The site on this Vibrio antibiotic biosynthesis monooxygenase posed a mixed chemical problem. Its helices and strands interspersed nonpolar side chains with charged and polar ones, so a binder had to cover greasy surface without leaving buried polar groups unpaired. The binder was a 123-residue nanobody.

Target sequence: MSNVYLLAEIEAKPGLSESLYTLLTTLVTESRKEEGCITYELLQDIEKEELFIMREEWKSEQALTEHQQTPHFQYFVTTAQELNLLDKLDVKSFKIVA

Starting nanobody: QVQLVESGGGLVQAGGSLRLSCTASGRTFILLAMAWFRQAPGKERDRVSAIRLLFGNTWYHDSVKGRFTISRDNAKNTVYLQMNSLKPEDTAVYYCAAKRSFSFDDDQEYYYWGQGTQVTVSS

The predicted pose of the binder on its target:
Amino acid sequence: MSNVYLLAEIEAKPGLSESLYTLLTTLVTESRKEEGCITYELLQDIEKEELFIMREEWKSEQALTEHQQTPHFQYFVTTAQELNLLDKLDVKSFKIVA
Amino acid sequence: QVQLVESGGGLVQAGGSLRLSCTASGRTFILLAMAWFRQAPGKERDRVSAIRLLFGNTWYHDSVKGRFTISRDNAKNTVYLQMNSLKPEDTAVYYCAAKRSFSFDDDQEYYYWGQGTQVTVSS
């Protein structure tokens, strides 16, 4: 139906921000190649280097479901877990209202 | 929206086993963790076990560790609680809950809840 708009808050453990950055930039590059991806942008907090936001827009809920099944998404999940990179991961879905 | 539906509760003798199921429907892609809580009459609702849906890590309250096992079937959007070696003190209404963050704790972040299923363990 309508596009899906997400903000994912992703926070590295202390000392691991460069490792998380490297992993997330690979995820950005590959995710942007998906037909259903409208926007996939990585933001980093200017004061807290461990804190990242992934700003995403997808053509549909199905497109997002397919994204979560891709090898590059699974690589992110597996690698972040194996290297114990994350303090926080939250995902919120939005609609554009203005 | 997200809906959670529990099943598998019932009456069982001490030492017996039950398997609870919780199936999520709707916008399940936003969920990062699910948990089982329980509430006995006159007591607070306590988290029993939790699982990270993408990562697979599990957590258990000390009172059930070694006896209960939480697992997931991502294809069915279902989480299970295998309860073995049941004791009368395990008698409670068991609730499935889910949240959009991956932490096991922060119980107030569990925003989505099922209706609950009764588990009664007789001696």

Numbering ran sequentially along each chain, not by an antibody scheme. All structures and binding effects here were computed and would need experiments to confirm them. Each variant was built on the baseline, the best design up to that point.

## Variant 1: position 32

Against the starting baseline, the variant with tyrosine in place of Leu32 lost heavily on predicted affinity. This CDR1 leucine had rested on the target's strand at Leu89, Asp90 and Val91. The variant could not be placed reliably on the target, perhaps because the ring was too bulky.

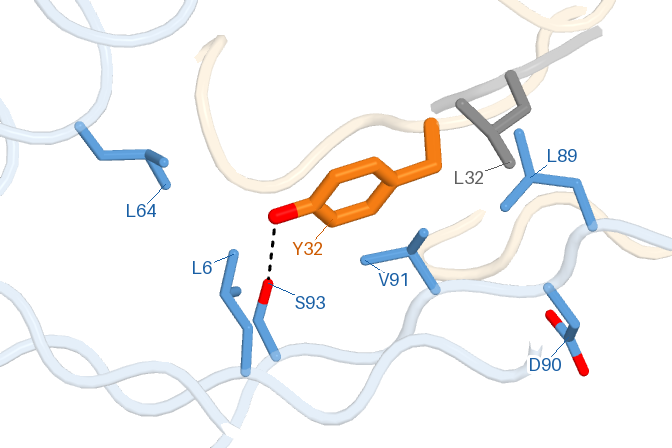
Tyrosine in place of Leu32 near target Leu89, Asp90 and Val91, with the old side chain gray, the new one orange and target residues blue. Here and below, any dashes link polar atoms that lie close in one sampled model; the discussion ignores those that don't recur across predictions.

## Variant 2: position 100

Threonine in place of Arg100 stabilized the modelled complex. The CDR3 arginine had paired backbone to backbone with target Val91. Threonine kept that pairing and added hydrogen bonds to target Asp90 and the Val91 backbone, while binder Phe29 gained a backbone hydrogen bond to target Gln68. A hydroxyl held close to the main chain probably suited this strand. This became the baseline.

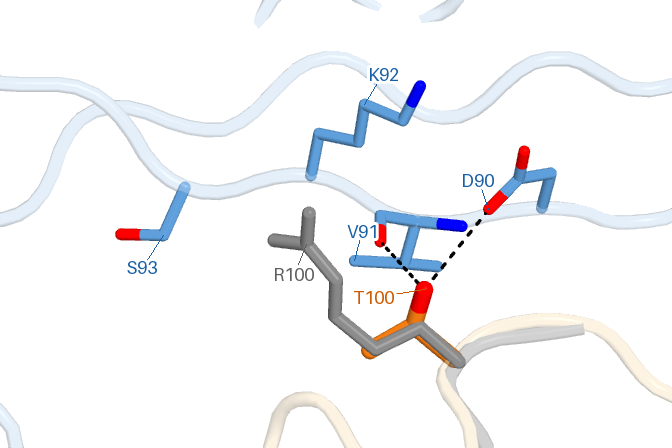
Threonine in place of Arg100, beside target Asp90, Val91, Lys92 and Ser93.

## Variant 3: position 32

With tyrosine in place of Leu32, now alongside Thr100, the binder was expected to bind far less tightly. Leucine's fit against target Leu89, Asp90 and Val91 again gave way to an uncertain placement. The CDR3 change had apparently made no room for the ring.

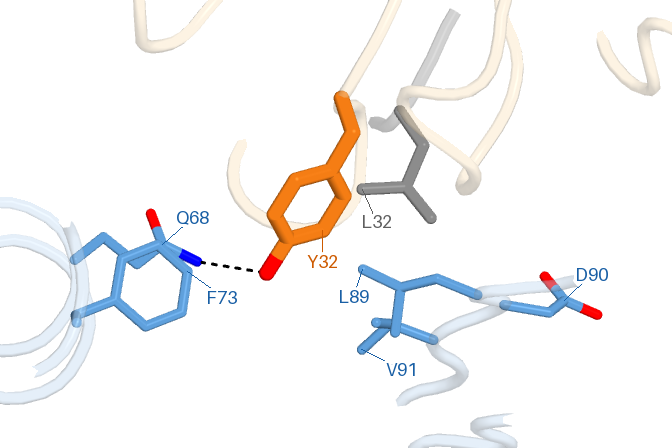
Tyrosine in place of Leu32, with target Gln68, Phe73, Leu89, Asp90 and Val91.

## Variant 4: position 55

The variant with valine in place of Phe55 was predicted to bind much less tightly than the baseline. This CDR2 ring had touched target Val77, Gln81, Leu86 and Leu89, with a backbone hydrogen bond to Gln81. No dependable binding mode remained. Valine was probably too short to bridge helix and strand.

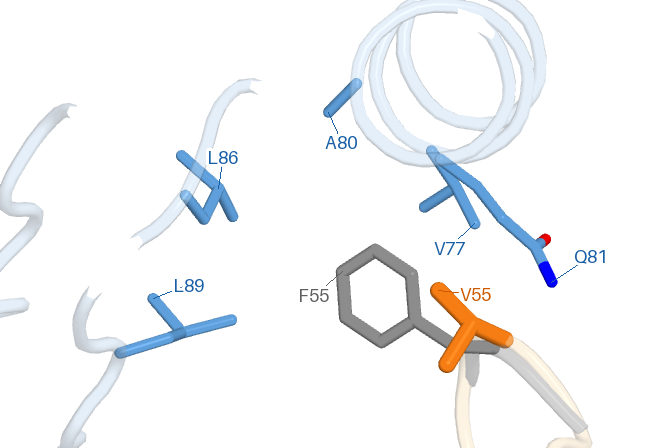
Valine in place of Phe55, overlaid on the earlier pose near target Val77, Gln81, Leu86 and Leu89.

## Variant 5: position 55

Our model estimated that leucine in place of Phe55 greatly diminished binding. Although longer than valine, leucine also left the complex ill defined. The patch around target Val77, Leu86 and Leu89 seemed to need the ring's breadth as well as its hydrophobicity.

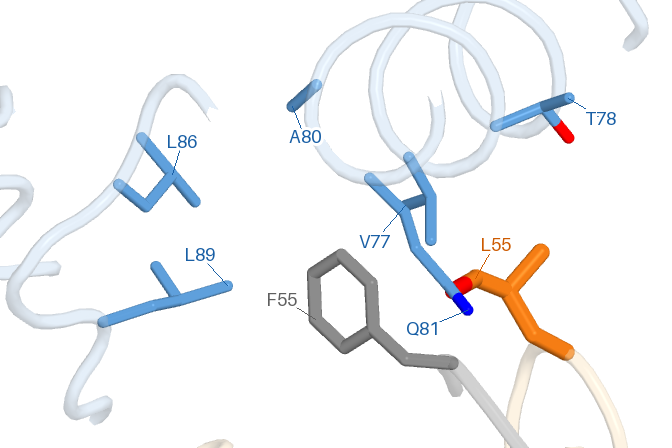
Leucine in place of Phe55, among target Val77, Ala80, Gln81, Leu86 and Leu89.

## Variant 6: position 102

Swapping in arginine in place of Phe102 left a much weaker predicted binder. The CDR3 phenylalanine had lain along target Leu86, Asp87, Lys88 and Leu89, pairing with the Leu89 backbone. The variant's position was unresolved. Despite the nearby aspartate, a flexible cation probably made a poor cover for the leucines.

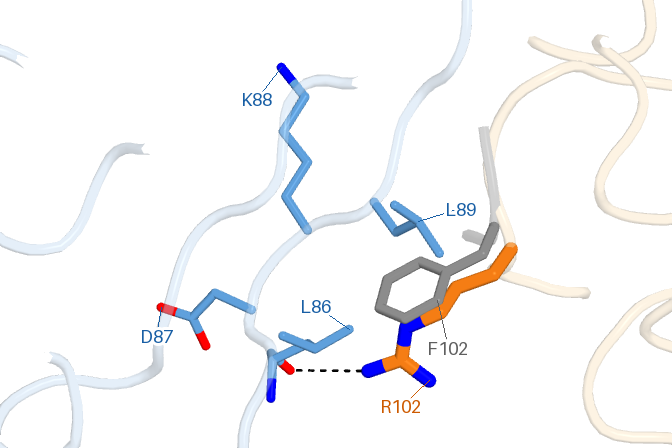
Arginine in place of Phe102, beside target Leu86, Asp87, Lys88 and Leu89.

## Variant 7: position 27

Against the baseline, valine in place of Arg27 lost heavily on computed affinity. The CDR1 arginine had leaned against target Glu61, formed a salt bridge with it and hydrogen-bonded to target Ser93. Valine's side chain could supply neither bond, which may explain why no credible complex emerged.

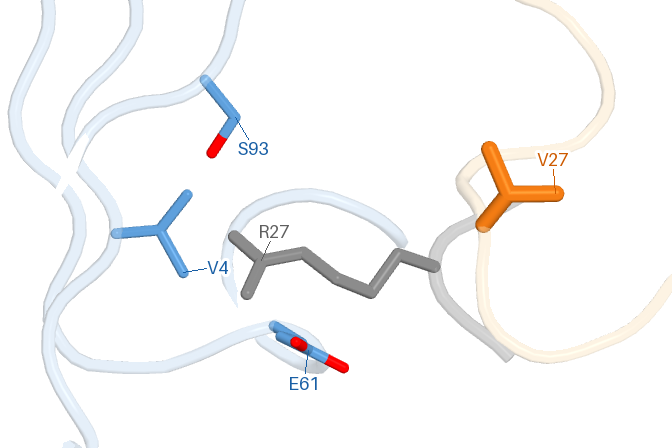
Valine in place of Arg27, overlaid on the earlier pose near target Val4, Glu61 and Ser93.

## Variant 8: positions 27, 101 and 102

Together, leucine in place of Arg27, glycine in place of Ser101 and valine in place of Phe102 strongly destabilized the modelled complex. They removed the charge facing target Glu61, the side chain touching Asp90 and the ring covering Leu86 through Leu89. The binder's placement became uncertain, and no single substitution could be blamed.

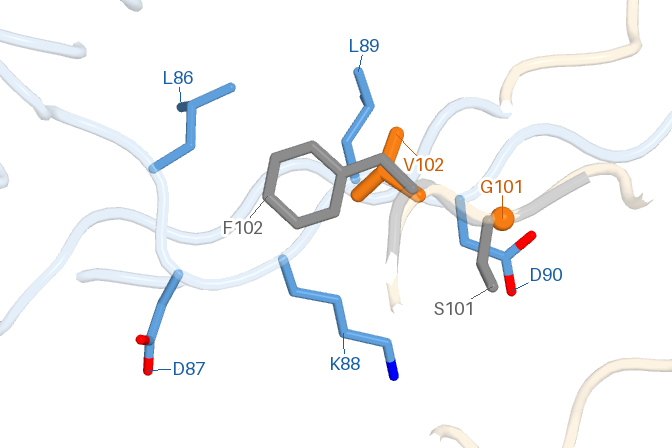
Valine in place of Phe102 and glycine in place of Ser101, overlaid on the earlier pose along target Leu86 through Asp90.

## Variant 9: position 27

With threonine in place of Arg27, the binder was expected to bind far less tightly. It found no convincing position on the target. Threonine was polar but, like valine and leucine, lacked arginine's reach and charge, which target Glu61 and Ser93 apparently favored in this baseline.

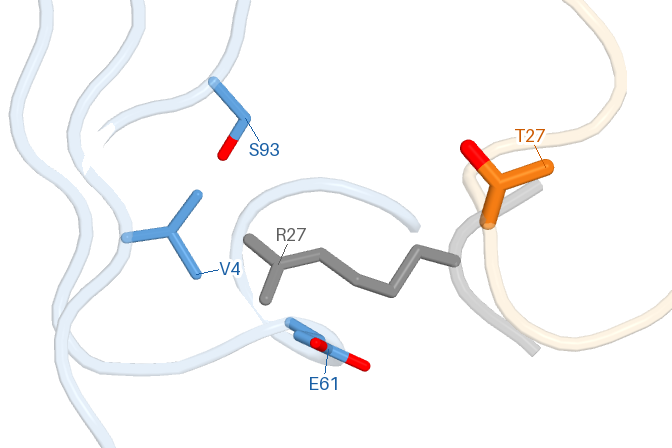
Threonine in place of Arg27, overlaid on the earlier pose near target Val4, Glu61 and Ser93.

## Variant 10: position 54

The variant with valine in place of Leu54 was predicted to bind much more weakly than the baseline. The CDR2 leucine had met target Phe73 on a helix. The variant gave no reliable complex, possibly because a shorter side chain, branched next to the backbone, fitted that ring poorly.

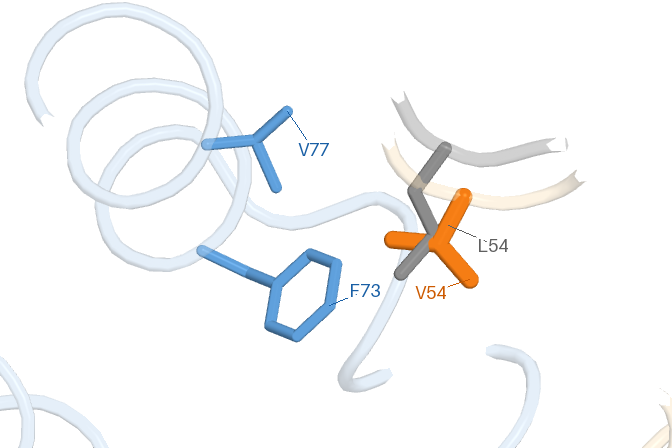
Valine in place of Leu54, near target Phe73 and Val77.

## Variant 11: position 101

Our model estimated that asparagine in place of Ser101 boosted binding. Both side chains sat against target Asp90, and no new hydrogen bond appeared, so the contacts did not explain the gain. Asn101 joined Thr100 in the baseline.

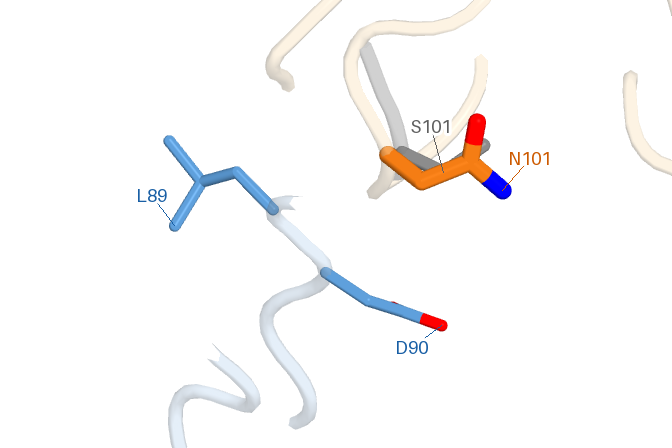
Asparagine in place of Ser101, beside target Leu89 and Asp90.

## Variant 12: positions 30, 32 and 101

Swapping in valine in place of Ile30, glutamine in place of Leu32 and serine in place of Asn101 gave a stronger predicted binder. Isoleucine had touched target Val91, whereas valine also met Lys92 and Ser93. Glutamine kept Leu89 and Val91 but gave up Asp90, which the restored serine still touched. CDR1 may have settled better along the strand, though the gain belonged to the combination. This became the baseline.

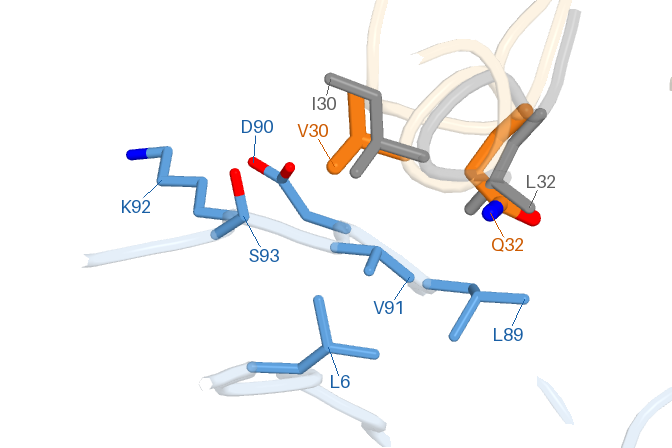
Valine in place of Ile30 and glutamine in place of Leu32, with target Leu6 and Leu89 through Ser93.

## Variant 13: positions 30, 54 and 57

Against the baseline, proline in place of Val30, proline in place of Leu54 and valine in place of Asn57 lost heavily on predicted affinity. Val30 had lined target Val91 through Ser93 and Leu54 had met Phe73, while Asn57 only grazed Gln81. No trustworthy arrangement remained. The prolines may have distorted their loops, but their effects were not isolated.

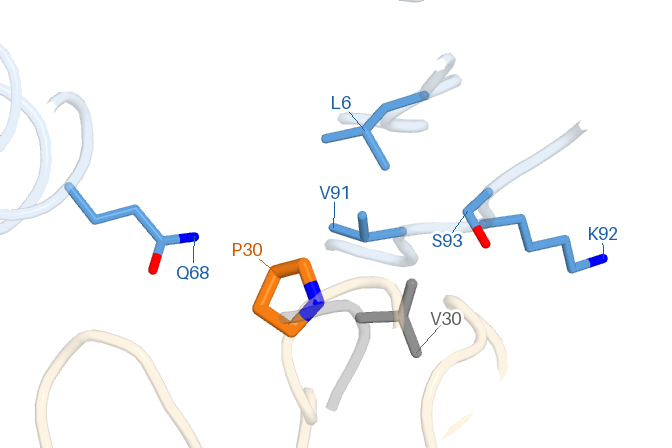
Proline in place of Val30, overlaid on the earlier pose near target Val91, Lys92 and Ser93.

## Variant 14: positions 29, 32 and 54

Isoleucine in place of Phe29, valine in place of Gln32 and isoleucine in place of Leu54 greatly destabilized the modelled complex. Phe29 had covered target Val4, Leu6, Glu61 and Leu64, but isoleucine reached only Glu61. Val32 kept target Val91 and lost Leu89, while Ile54 still met Phe73. Binder Val30 traded target Lys92 for Leu6, and binder Phe55 lost its backbone hydrogen bond to Gln81. Reduced nonpolar coverage was a plausible shared cause.

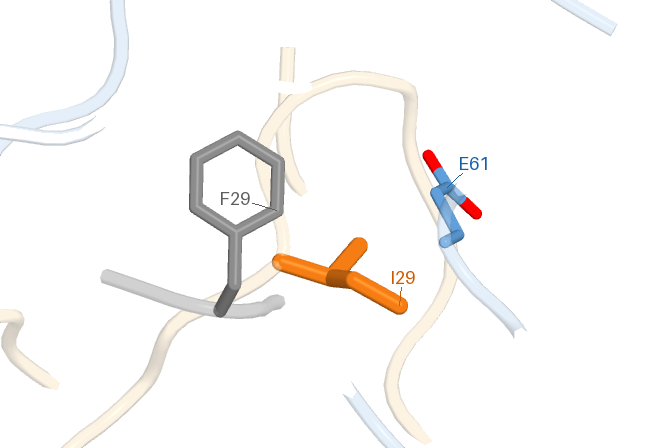
Isoleucine in place of Phe29 near target Glu61, with the old binder overlaid on the new pose.

## Variant 15: positions 29, 54 and 55

With methionine in place of Phe29, glycine in place of Leu54 and leucine in place of Phe55, the binder was expected to bind far less tightly. The side chains that had faced target Leu64, Phe73 and Val77 were all replaced, and the binding geometry became unclear. Leu55 alone had been costly earlier, so little could be concluded about the other substitutions.

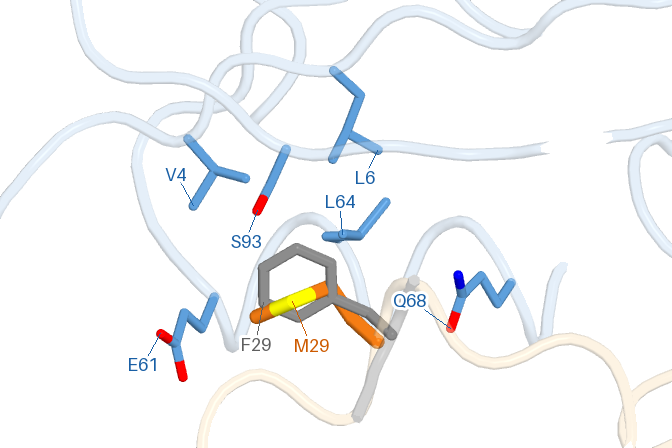
Methionine in place of Phe29, among target Val4, Leu6, Glu61 and Leu64.

## Variant 16: position 102

The variant with tryptophan in place of Phe102 was predicted to bind much less tightly than the baseline. Tryptophan retained the contacts with target Leu86 through Leu89 and the backbone pairing with Leu89, even adding a hydrogen bond to the Asp87 backbone. These contacts did not account for the loss.

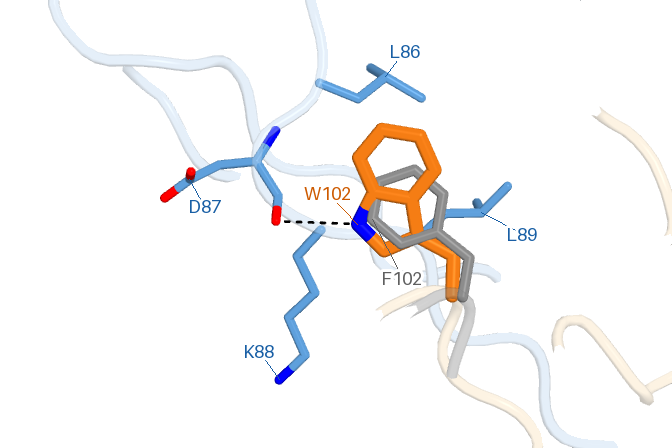
Tryptophan in place of Phe102, along target Leu86, Asp87, Lys88 and Leu89.

## Variant 17: positions 30, 32 and 109

Our model estimated that threonine in place of Val30, glycine in place of Gln32 and serine in place of Glu109 sharply diminished binding. Val30 and Gln32 had flanked target Val91, whereas Glu109 in CDR3 had no persistent target contact. The variant could not be positioned with confidence. Losing cover over the strand may have mattered, though the substitutions were not separated.

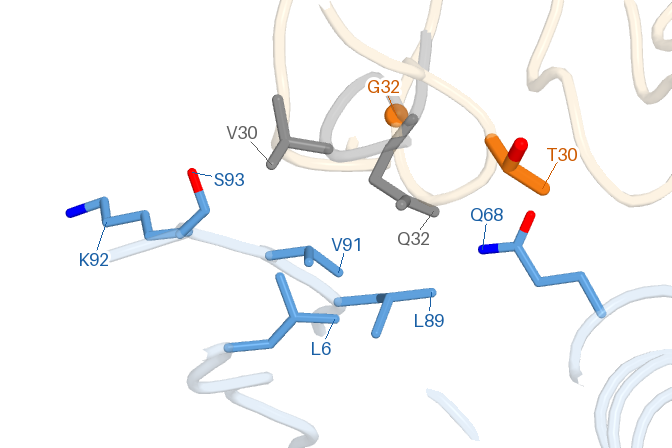
Threonine in place of Val30 and glycine in place of Gln32, overlaid on the earlier pose near target Leu89, Val91, Lys92 and Ser93.

## What the predictions favored

Variant 12 was the best design, with a confidently modelled interface and far better predicted binding than the start. It carried Val30, Gln32 and Thr100, with position 101 back at serine.

Final nanobody: QVQLVESGGGLVQAGGSLRLSCTASGRTFVLQAMAWFRQAPGKERDRVSAIRLLFGNTWYHDSVKGRFTISRDNAKNTVYLQMNSLKPEDTAVYYCAAKTSFSFDDDQEYYYWGQGTQVTVSS

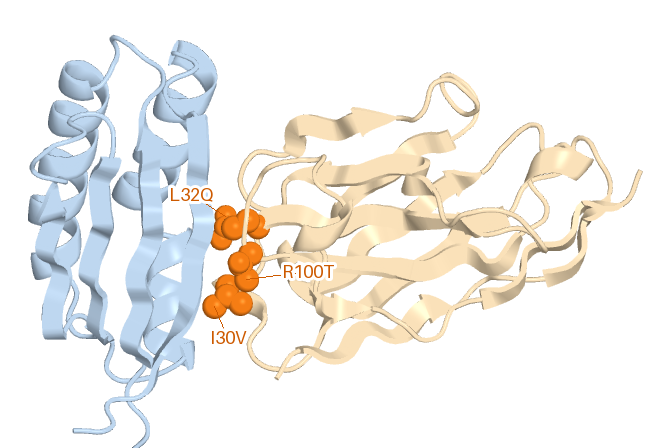
The final complex, with the target pale blue, the binder pale orange and side chains differing from the start as orange spheres.

The predictions favored a binder that followed the target's strand, pairing backbones through Thr100 with Val91 and Phe102 with Leu89. Compact polar side chains at binder positions 100 and 101 suited target Asp90. Val30 and Gln32 fitted along the same strand, although they were only favored in combination.

Nonpolar coverage came from binder Phe29 over target Val4, Leu6 and Leu64, Leu54 against Phe73, Phe55 between Val77 and Leu89, and Phe102 along Leu86 through Leu89. Binder Arg27 also looked worth keeping, since replacing it was costly in an earlier baseline, though its salt bridge to Glu61 was not among the final contacts.

The predictions argued against tyrosine at binder position 32, valine at 54, smaller aliphatic side chains at 55, and arginine or tryptophan at 102, where even an added hydrogen bond came with weaker computed binding.